# Substitutions in an antibody against an NTF2 fold protein

The binder covers a largely hydrophobic helical surface, along with a neighboring loop and strand, on an NTF2 fold domain-containing protein from an Acidobacteriota bacterium.

Target sequence: MPDPDTAIRIAEIIWTPLYGRETVAGQSPIKAELRDNVWTVTGSGPPENALFAFIFQTDGRILSVGRGPVDG

Starting antibody Fv: VH: QVQLVESGGGVVQPGRSLRLSCAASGFTISSYFMHWIRQSPGKGLEWVAIIFFGSDLTYYADSVKGRFTISRDNSKNTLYLQMNSLRAEDTAVYYCAKDAVNLENFEFAMDVWGQGTTVTVSS VL: DIQMTQSPSTLSTSVGDRVTITCRASQSISNYLAWYQQKPGKAPKLLIYKASTLQSGVPSRFSGSGSGTEFTLTISSLQPDDFATYYCQQHDLGFTFGQGTKLEIK

The predicted pose of the binder on its target:
């Protein structure tokens, strides 16, 4: 199942048609953290503008994609 | 062989609902992004909706948001488009398409299309 | 929204001709462009993706070029099977098709 670099590439591919290539380029550096079999991929910048993706580790399923602060 | 077959098209009055089906064979639809695209005589090809592999994550063209719902039933290997509050401008041939994007190929391309099913919305 | 404009809308051609079809994006889309062929009564068929990469099974007489805002599809020597309508499609922001270019017999 994908390492952090693969999770980041999947996120960038998905973000691109949704938010545009220039927006995705502005998200660098992008980081991926693994928690409970879910990659949390996040872009950089103000929390209101940062992109995120949740990707299941075992098969790469896209669980969630969005923009803005991750809030309860 | 990899194949997509749409069904469920027909003639309906404005304001009515219709559900399209897209049966897939030769591949597992939950492993790929799937699209609905429509084509009308006056407007050509128009992307309608996408559903992401392995999830219920979906996105829609502005023209159909709030009226159409893309979904799939993985046990039947079938994609659906629920079309509510139909309008005359929704008249088109509707195609489902498989995207080539997967864990081993990171490039969007609608590489397999169904034959299409015709929806006509008229009084 | 990114708008895709194809030219010409219709092209009258003969077997053996070199054919060039142009697609213009309203803003830069890098190489996030695909080309499709459609014959009457049939679904579109993928020819080229990433602007210039030929899909498996597509004859080598087809080629794509361009990046940014200007893209071309070229058929080096037109065959009878190539009379069809051709569409470009971008995925840099959303999924937008051009209006199509119809190749017809001269």
């Amino acid at each position: 199942m994908p390492d952090p670099d693969t999770a980041i590439r999947i996120a960038e591919i998905i973000w691109t048609p949704l938010y545009g290539r220039e927006t995705v380029a502005g998200q660098s550096p992008i980081k991926a953290e693994l928690r409970d079999n879910v990659w949390t991929v996040t872009g950089s910048g103000p929390p209101e503008n940062a992109l995120f993706a949740f990707i299941f580790q075992t098969d790469g399923r896209i669980l969630s994609v969005g923009r803005g602060p991750v809030d309860g | 062989q990899v194949q997509l077959v749409e069904s469920g098209g027909g003639v309906v009055q404005p304001g009515r609902s219709l559900r399209l089906s897209c049966a897939a064979s030769g591949f597992t639809i939950s492993s790929y992004f799937m699209h609905w695209i429509r084509q009308s005589p006056g407007k050509g090809l128009e992307w309608v909706a996408i559903i992401f592999f392995g999830s219920d994550l979906t996105y829609y063209a502005d023209s159909v948001k709030g009226r159409f719902t893309i979904s799939r039933d993985n046990s039947k290997n079938t994609l659906y488009l629920q079309m509510n509050s139909l309008r005359a401008e929704d008249t088109a041939v509707y195609y489902c398409a498989k995207d080539a994007v997967n864990l081993e190929n990171f490039e969007f391309a609608m590489d397999v299309w169904g034959q299409g099913t015709t929806v006509t919305v008229s009084s | 929204d990114i708008q895709m404009t194809q030219s010409p809308s219709t092209l009258s051609t003969s077997v053996g001709d070199r054919v060039t079809i142009t697609c213009r994006a309203s803003q830069s889309i890098s190489n996030y462009l695909a080309w499709y062929q459609q014959k009457p009564g049939k679904a579109p068929k993928l020819l080229i993706y990433k602007a210039s990469t030929l899909q498996s099974g597509v004859p080598s007489r087809f080629s794509g070029s361009g990046s940014g805002t200007e893209f071309t599809l070229t058929i080096s020597s037109l065959q009878p099977d190539d009379f069809a309508t051709y569409y470009c499609q971008q995925h840099d922001l959303g999924f937008t098709f051009g209006q199509g270019t119809k190749l017809e017999i001269k």

All structures and binding outcomes here are computed, not measured. Numbering runs sequentially along each chain rather than following an antibody scheme. Each mutant is built on and compared with the template, the best design so far.

## 1. Light-chain L93M

Q: What is the verdict on light-chain L93M?

A: Neutral, by prediction, so leucine stays. In CDR-L3, leucine rests against target Y19 and G20, while methionine keeps only G20. The Y19 contact seems to matter little.

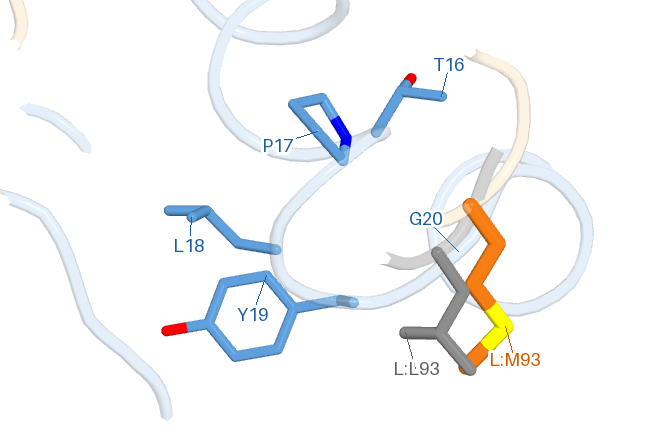
Light-chain L93M near target T16 to G20, with the old side chain gray, the new one orange and target residues blue. Here and below, any dashes link polar atoms that lie close in one sampled model; the discussion ignores those that don't recur across predictions.

## 2. Heavy-chain L57I and F106P

Q: Do heavy-chain L57I and F106P strengthen binding?

A: Yes, stronger binding is predicted, and this becomes the template. In CDR-H2, isoleucine keeps target I62 and V65 but drops S64. In CDR-H3, proline keeps target I13 but drops I10. The pose shifts: heavy-chain G54 gains a backbone hydrogen bond with target I62, heavy-chain F52 and Y59 reach target P17, and light-chain S28 and S30 release target R21. This reseating may explain the gain, though neither substitution is isolated.

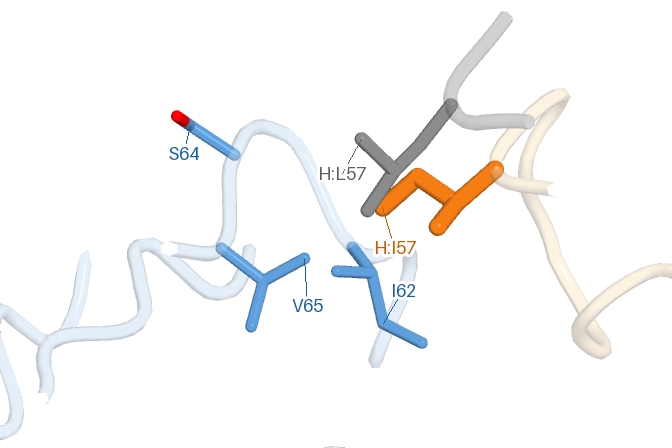
Heavy-chain L57I beside target I62, S64 and V65.

## 3. Heavy-chain N102T

Q: Is the binder improved by heavy-chain N102T?

A: It appears not; predicted binding is similar, and the template stands. Either CDR-H3 residue only grazes target I13. Heavy-chain L103 loses its hydrogen bond to target R9 without evident cost.

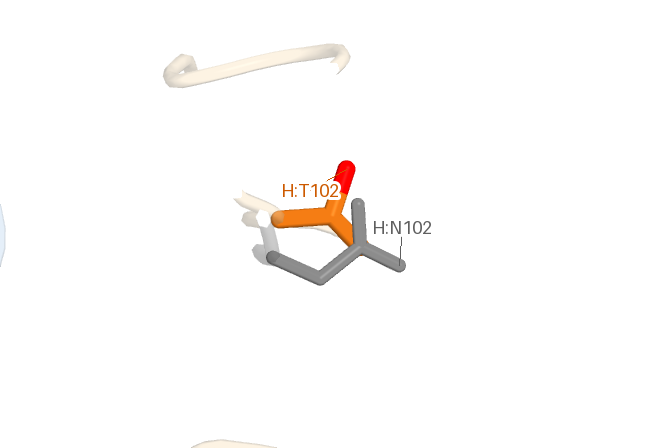
Heavy-chain N102T, with no target residue near enough to draw.

## 4. Heavy-chain G54K and F108D

Q: Would binding be better or worse after heavy-chain G54K and F108D?

A: Worse, in the model. Lysine meets target D59 and R61 but loses the backbone bond to I62. In CDR-H3, phenylalanine lies against target T16 and P17, whereas aspartate scarcely reaches P17. A small charged group probably suits this patch poorly, but either substitution could be responsible.

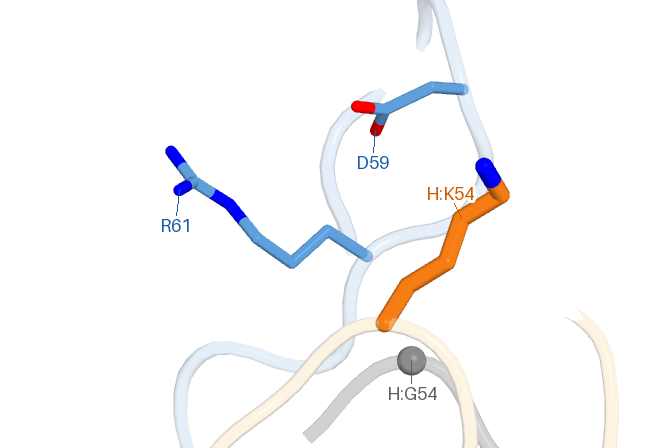
Heavy-chain G54K beside target D59 and R61.

## 5. Heavy-chain S55M and F108L

Q: My budget covers only improvements. Does heavy-chain S55M with F108L qualify?

A: It doesn't; predicted binding goes down. Serine sits against target I62; methionine bonds to that residue through its backbone and extends to target L63 and S64. Leucine trades target T16 and P17 for I13. The pose shifts and heavy-chain G54 loses its backbone bond, so the new contacts apparently fail to cover the losses.

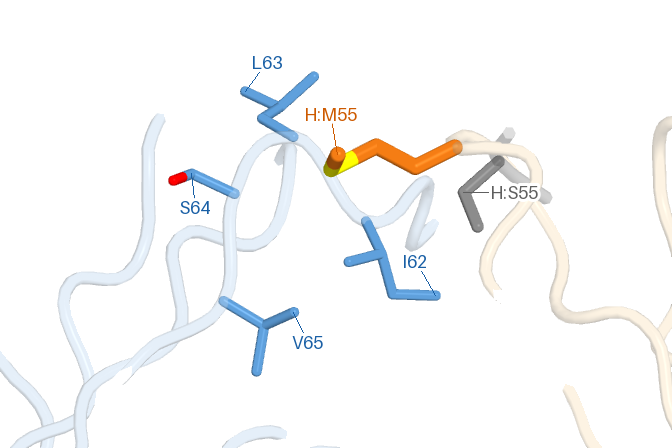
Heavy-chain S55M beside target I62 to V65.

## 6. Heavy-chain F52R and N102Y

Q: What is the verdict on heavy-chain F52R and N102Y?

A: Strongly detrimental, by prediction. No reliable pose emerges, so the new contacts are unknown. Heavy-chain F52 normally nestles against target I14, P17 and L18, where burying arginine's charge would plausibly be costly. The bulky tyrosine may also contribute.

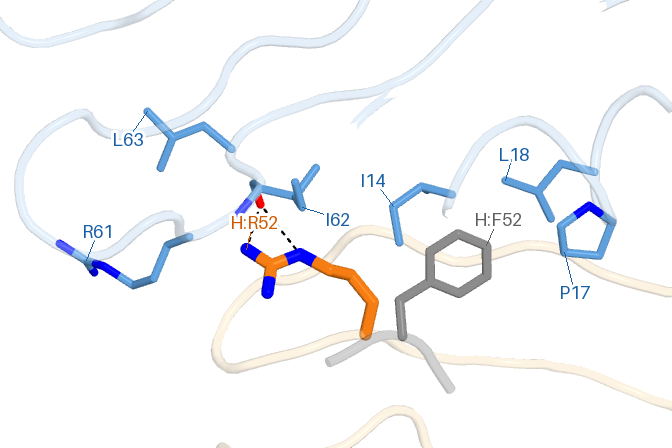
Heavy-chain F52R with target I14, P17, L18 and R61 to L63.

## 7. Heavy-chain I57V

Q: Does heavy-chain I57V give stronger binding than the template?

A: No, modelled binding weakens. One carbon smaller, valine only brushes target I62 and V65, suggesting that this hydrophobic spot needs isoleucine's bulk. Heavy-chain G54 also loses its backbone bond, and heavy-chain F52 and Y59 leave target P17.

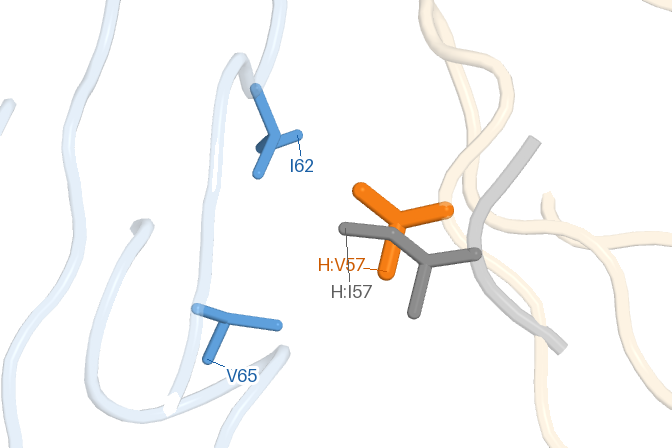
Heavy-chain I57V beside target I62 and V65.

## 8. Heavy-chain V101I and L103P

Q: Do heavy-chain V101I and L103P improve the binder?

A: It appears not; computed binding worsens. In the template's CDR-H3, valine contacts target I13, while leucine covers target R9 and I10. Both replacements make only glancing contacts, and the shifted pose takes heavy-chain F52 off target P17 and L18. A looser fit along the helix is a likely cause.

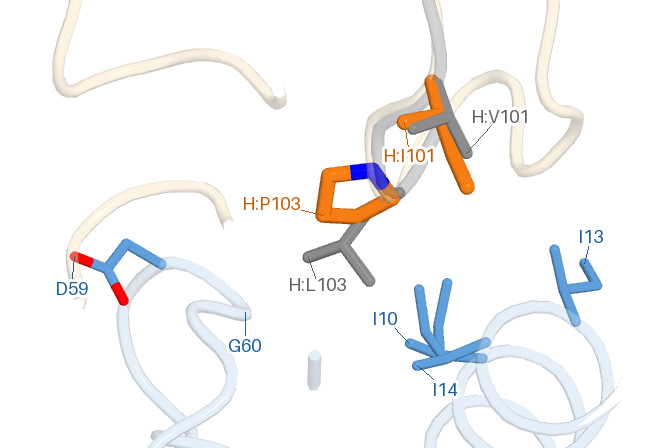
Heavy-chain L103P and V101I near target I10, I13, I14, D59 and G60, with the old binder overlaid on the new pose.

## 9. Heavy-chain F53Q and P106Y

Q: Would the antibody bind better or worse after heavy-chain F53Q and P106Y?

A: Worse, the prediction says. Glutamine gives up phenylalanine's packing against target I14 and I62. Tyrosine spreads beyond target I13 to I10 and I14, and both new residues hydrogen-bond to the target G60 backbone. These additions may not repay the lost CDR-H2 ring and a shifted pose that breaks heavy-chain G54's backbone bond.

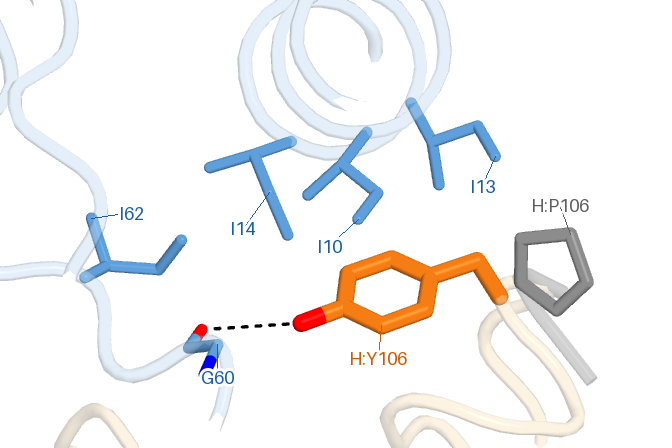
Heavy-chain P106Y near target I10, I13, I14, G60 and I62, with the old binder overlaid on the new pose.

## 10. Heavy-chain L103P and light-chain L93V

Q: If only gains count, does heavy-chain L103P with light-chain L93V qualify?

A: It doesn't; expected affinity falls. Proline keeps the hydrogen bond to target R9 and contact with I10, but no longer packs against R9. Valine loses a faint touch on target Y19, and heavy-chain F53 moves from target I62 to I10. These changes do not clearly explain the drop.

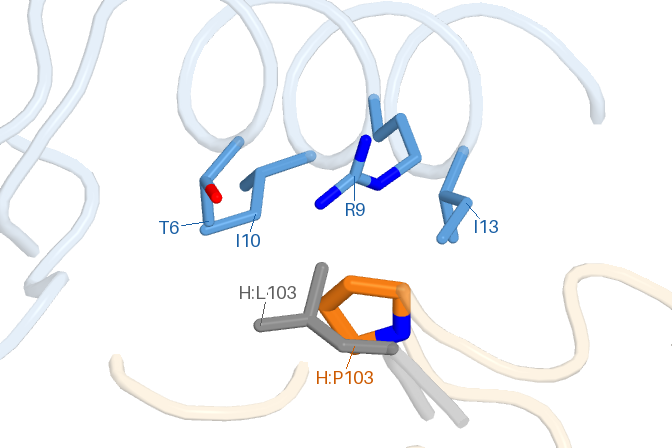
Heavy-chain L103P beside target T6, R9, I10 and I13.

## 11. Heavy-chain G54Y and P106L

Q: What is the verdict on heavy-chain G54Y and P106L?

A: Neutral in the model, so neither is kept. Tyrosine preserves glycine's backbone bond with target I62. Leucine, like proline, contacts target I13, and its added backbone bond to target R21 brings no evident net benefit.

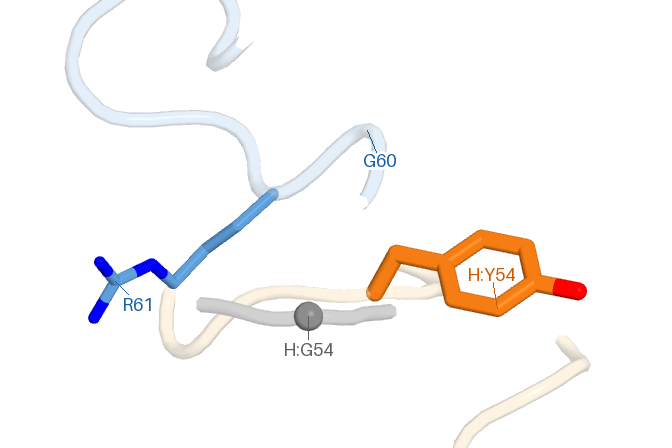
Heavy-chain G54Y beside target G60 and R61.

## 12. Heavy-chain G54N

Q: Does heavy-chain G54N bring about stronger binding?

A: Yes, predicted binding strengthens, making this the template. Asparagine retains the backbone bond with target I62, leans on R61 and hydrogen-bonds to the backbone of D59 and G60. Its amide probably helps by engaging loop atoms that glycine cannot reach. Light-chain H91 also gains a hydrogen bond to target R21.

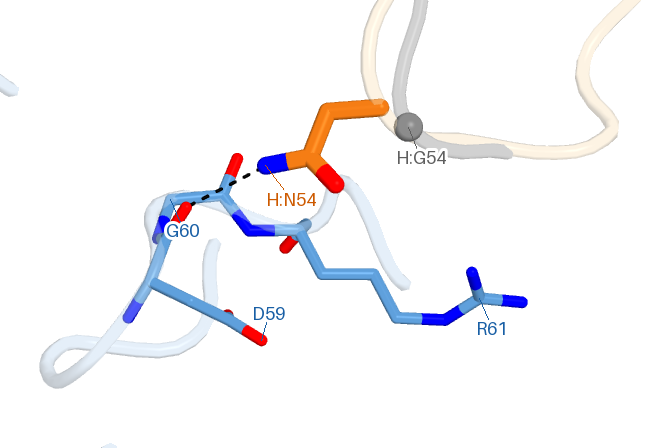
Heavy-chain G54N beside target D59, G60 and R61.

## 13. Heavy-chain L103V

Q: Is the binder improved by heavy-chain L103V?

A: Seemingly not; computed binding hardly changes, and leucine stays. Valine keeps target I10 but loses both packing and the hydrogen bond with target R9, which again looks dispensable.

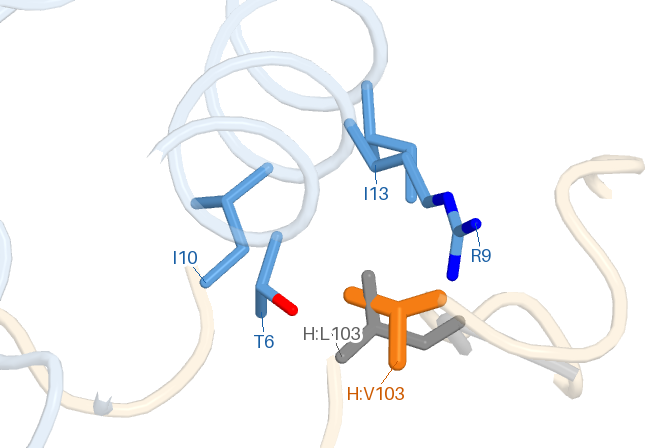
Heavy-chain L103V beside target T6, R9, I10 and I13.

## 14. Heavy-chain Y59F

Q: Would binding be better or worse after heavy-chain Y59F?

A: Neither; it is predicted to be similar, and tyrosine stays. Both rings cover target P17 and L18 from CDR-H2, suggesting that the hydroxyl adds little.

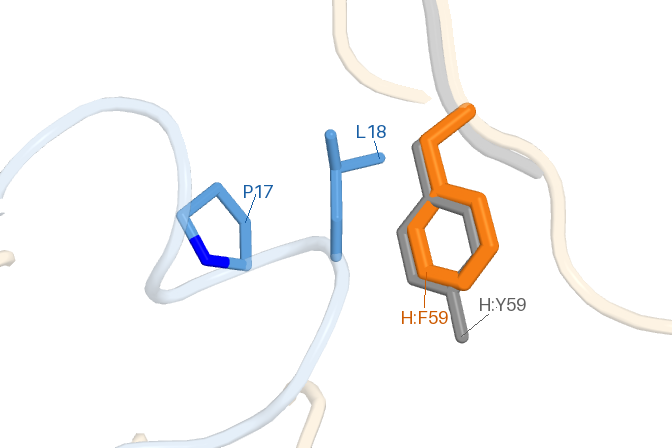
Heavy-chain Y59F beside target P17 and L18.

## 15. Heavy-chain S55G and light-chain D92L

Q: I can fund only improved mutants. Does heavy-chain S55G with light-chain D92L qualify?

A: It doesn't; predicted binding falls sharply. Glycine loses serine's contact with target I62. Leucine keeps the backbone bond with target R21 and touches E22, but removes a negative charge near that arginine. Light-chain H91 also loses its hydrogen bonds to target R21. Either site could account for the fall.

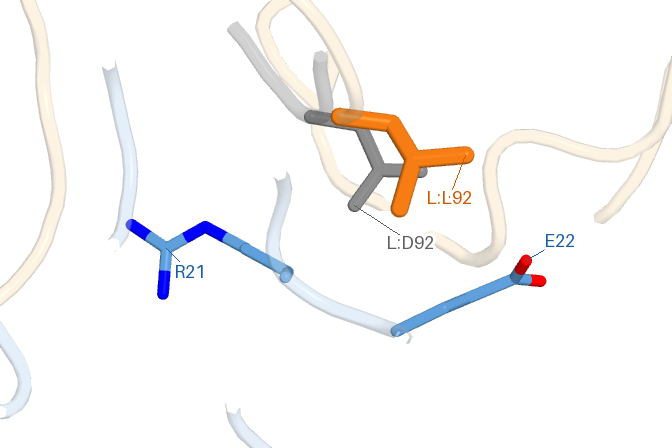
Light-chain D92L beside target R21 and E22.

## 16. Heavy-chain S55G and light-chain F95I

Q: What is the verdict on heavy-chain S55G with light-chain F95I?

A: Strongly detrimental, as modelled. Glycine only skims target R61 and I62, and heavy-chain N54 loses target G60 and R61, perhaps because the loop becomes more flexible. In CDR-L3, isoleucine fails to keep phenylalanine's contact with target P17. Both mutants carrying heavy-chain S55G fare badly, but neither isolates it.

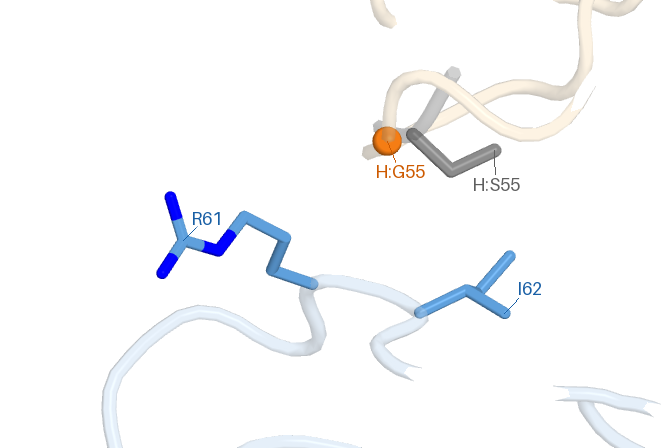
Heavy-chain S55G beside target R61 and I62.

## 17. Heavy-chain N54Y and light-chain H91D

Q: Do heavy-chain N54Y and light-chain H91D strengthen binding?

A: Yes, stronger binding is predicted, and both are kept. Tyrosine gives up asparagine's extra loop contacts, retaining the backbone bond with target I62. Aspartate keeps histidine's backbone bond to target R21 and forms a salt bridge there, while heavy-chain E107 loses its own. Heavy-chain F53 and V101 gain packing against target I13. The new charge pairing and helix packing may both help, but the substitutions' shares cannot be separated.

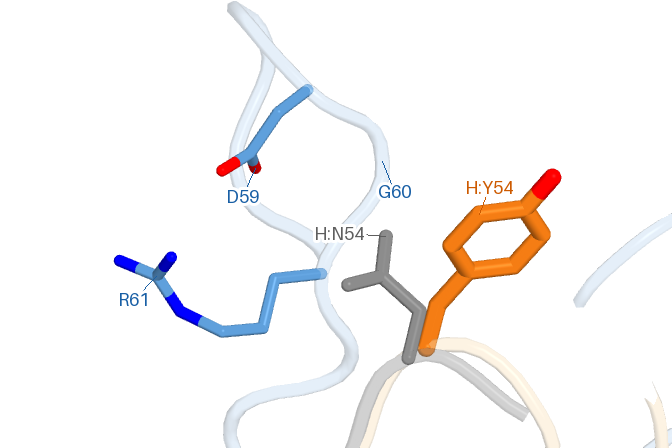
Heavy-chain N54Y beside target D59, G60 and R61.

## What this target wants

The best design is mutant 17, carrying heavy-chain G54Y, L57I and F106P and light-chain H91D relative to the start. It is predicted to bind far better than the starting antibody, with a confidently modelled interface.

Final sequence: VH: QVQLVESGGGVVQPGRSLRLSCAASGFTISSYFMHWIRQSPGKGLEWVAIIFFYSDITYYADSVKGRFTISRDNSKNTLYLQMNSLRAEDTAVYYCAKDAVNLENPEFAMDVWGQGTTVTVSS VL: DIQMTQSPSTLSTSVGDRVTITCRASQSISNYLAWYQQKPGKAPKLLIYKASTLQSGVPSRFSGSGSGTEFTLTISSLQPDDFATYYCQQDDLGFTFGQGTKLEIK

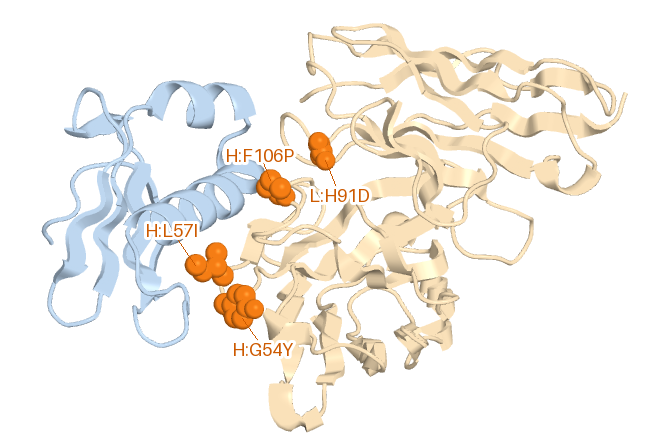
The final complex, with the target pale blue, the binder pale orange and side chains that differ from the start as orange spheres.

The predictions favor hydrophobic cover over target I13, I14, P17 and L18, supplied by the rings of heavy-chain F33, F52, F53, Y59 and F108 and light-chain F95. Heavy-chain V101, L103 and P106 add aliphatic packing along the helix.

Around target I62 and V65, they favor isoleucine over valine at heavy-chain 57, serine at heavy-chain 55, and a backbone hydrogen bond from heavy-chain 54, where asparagine and tyrosine both fit. At target R21, the favored design places light-chain D91 and D92, combining backbone bonds with complementary charge.

Conservative substitutions at heavy-chain 59, 102 and 103 and light-chain 93 barely alter predicted binding when made singly. The paired mutants argue, less certainly, against charged or polar replacements for the remaining interface phenylalanines, shrinking those residues, proline at heavy-chain 103, glycine at heavy-chain 55, and removing negative charge beside target R21.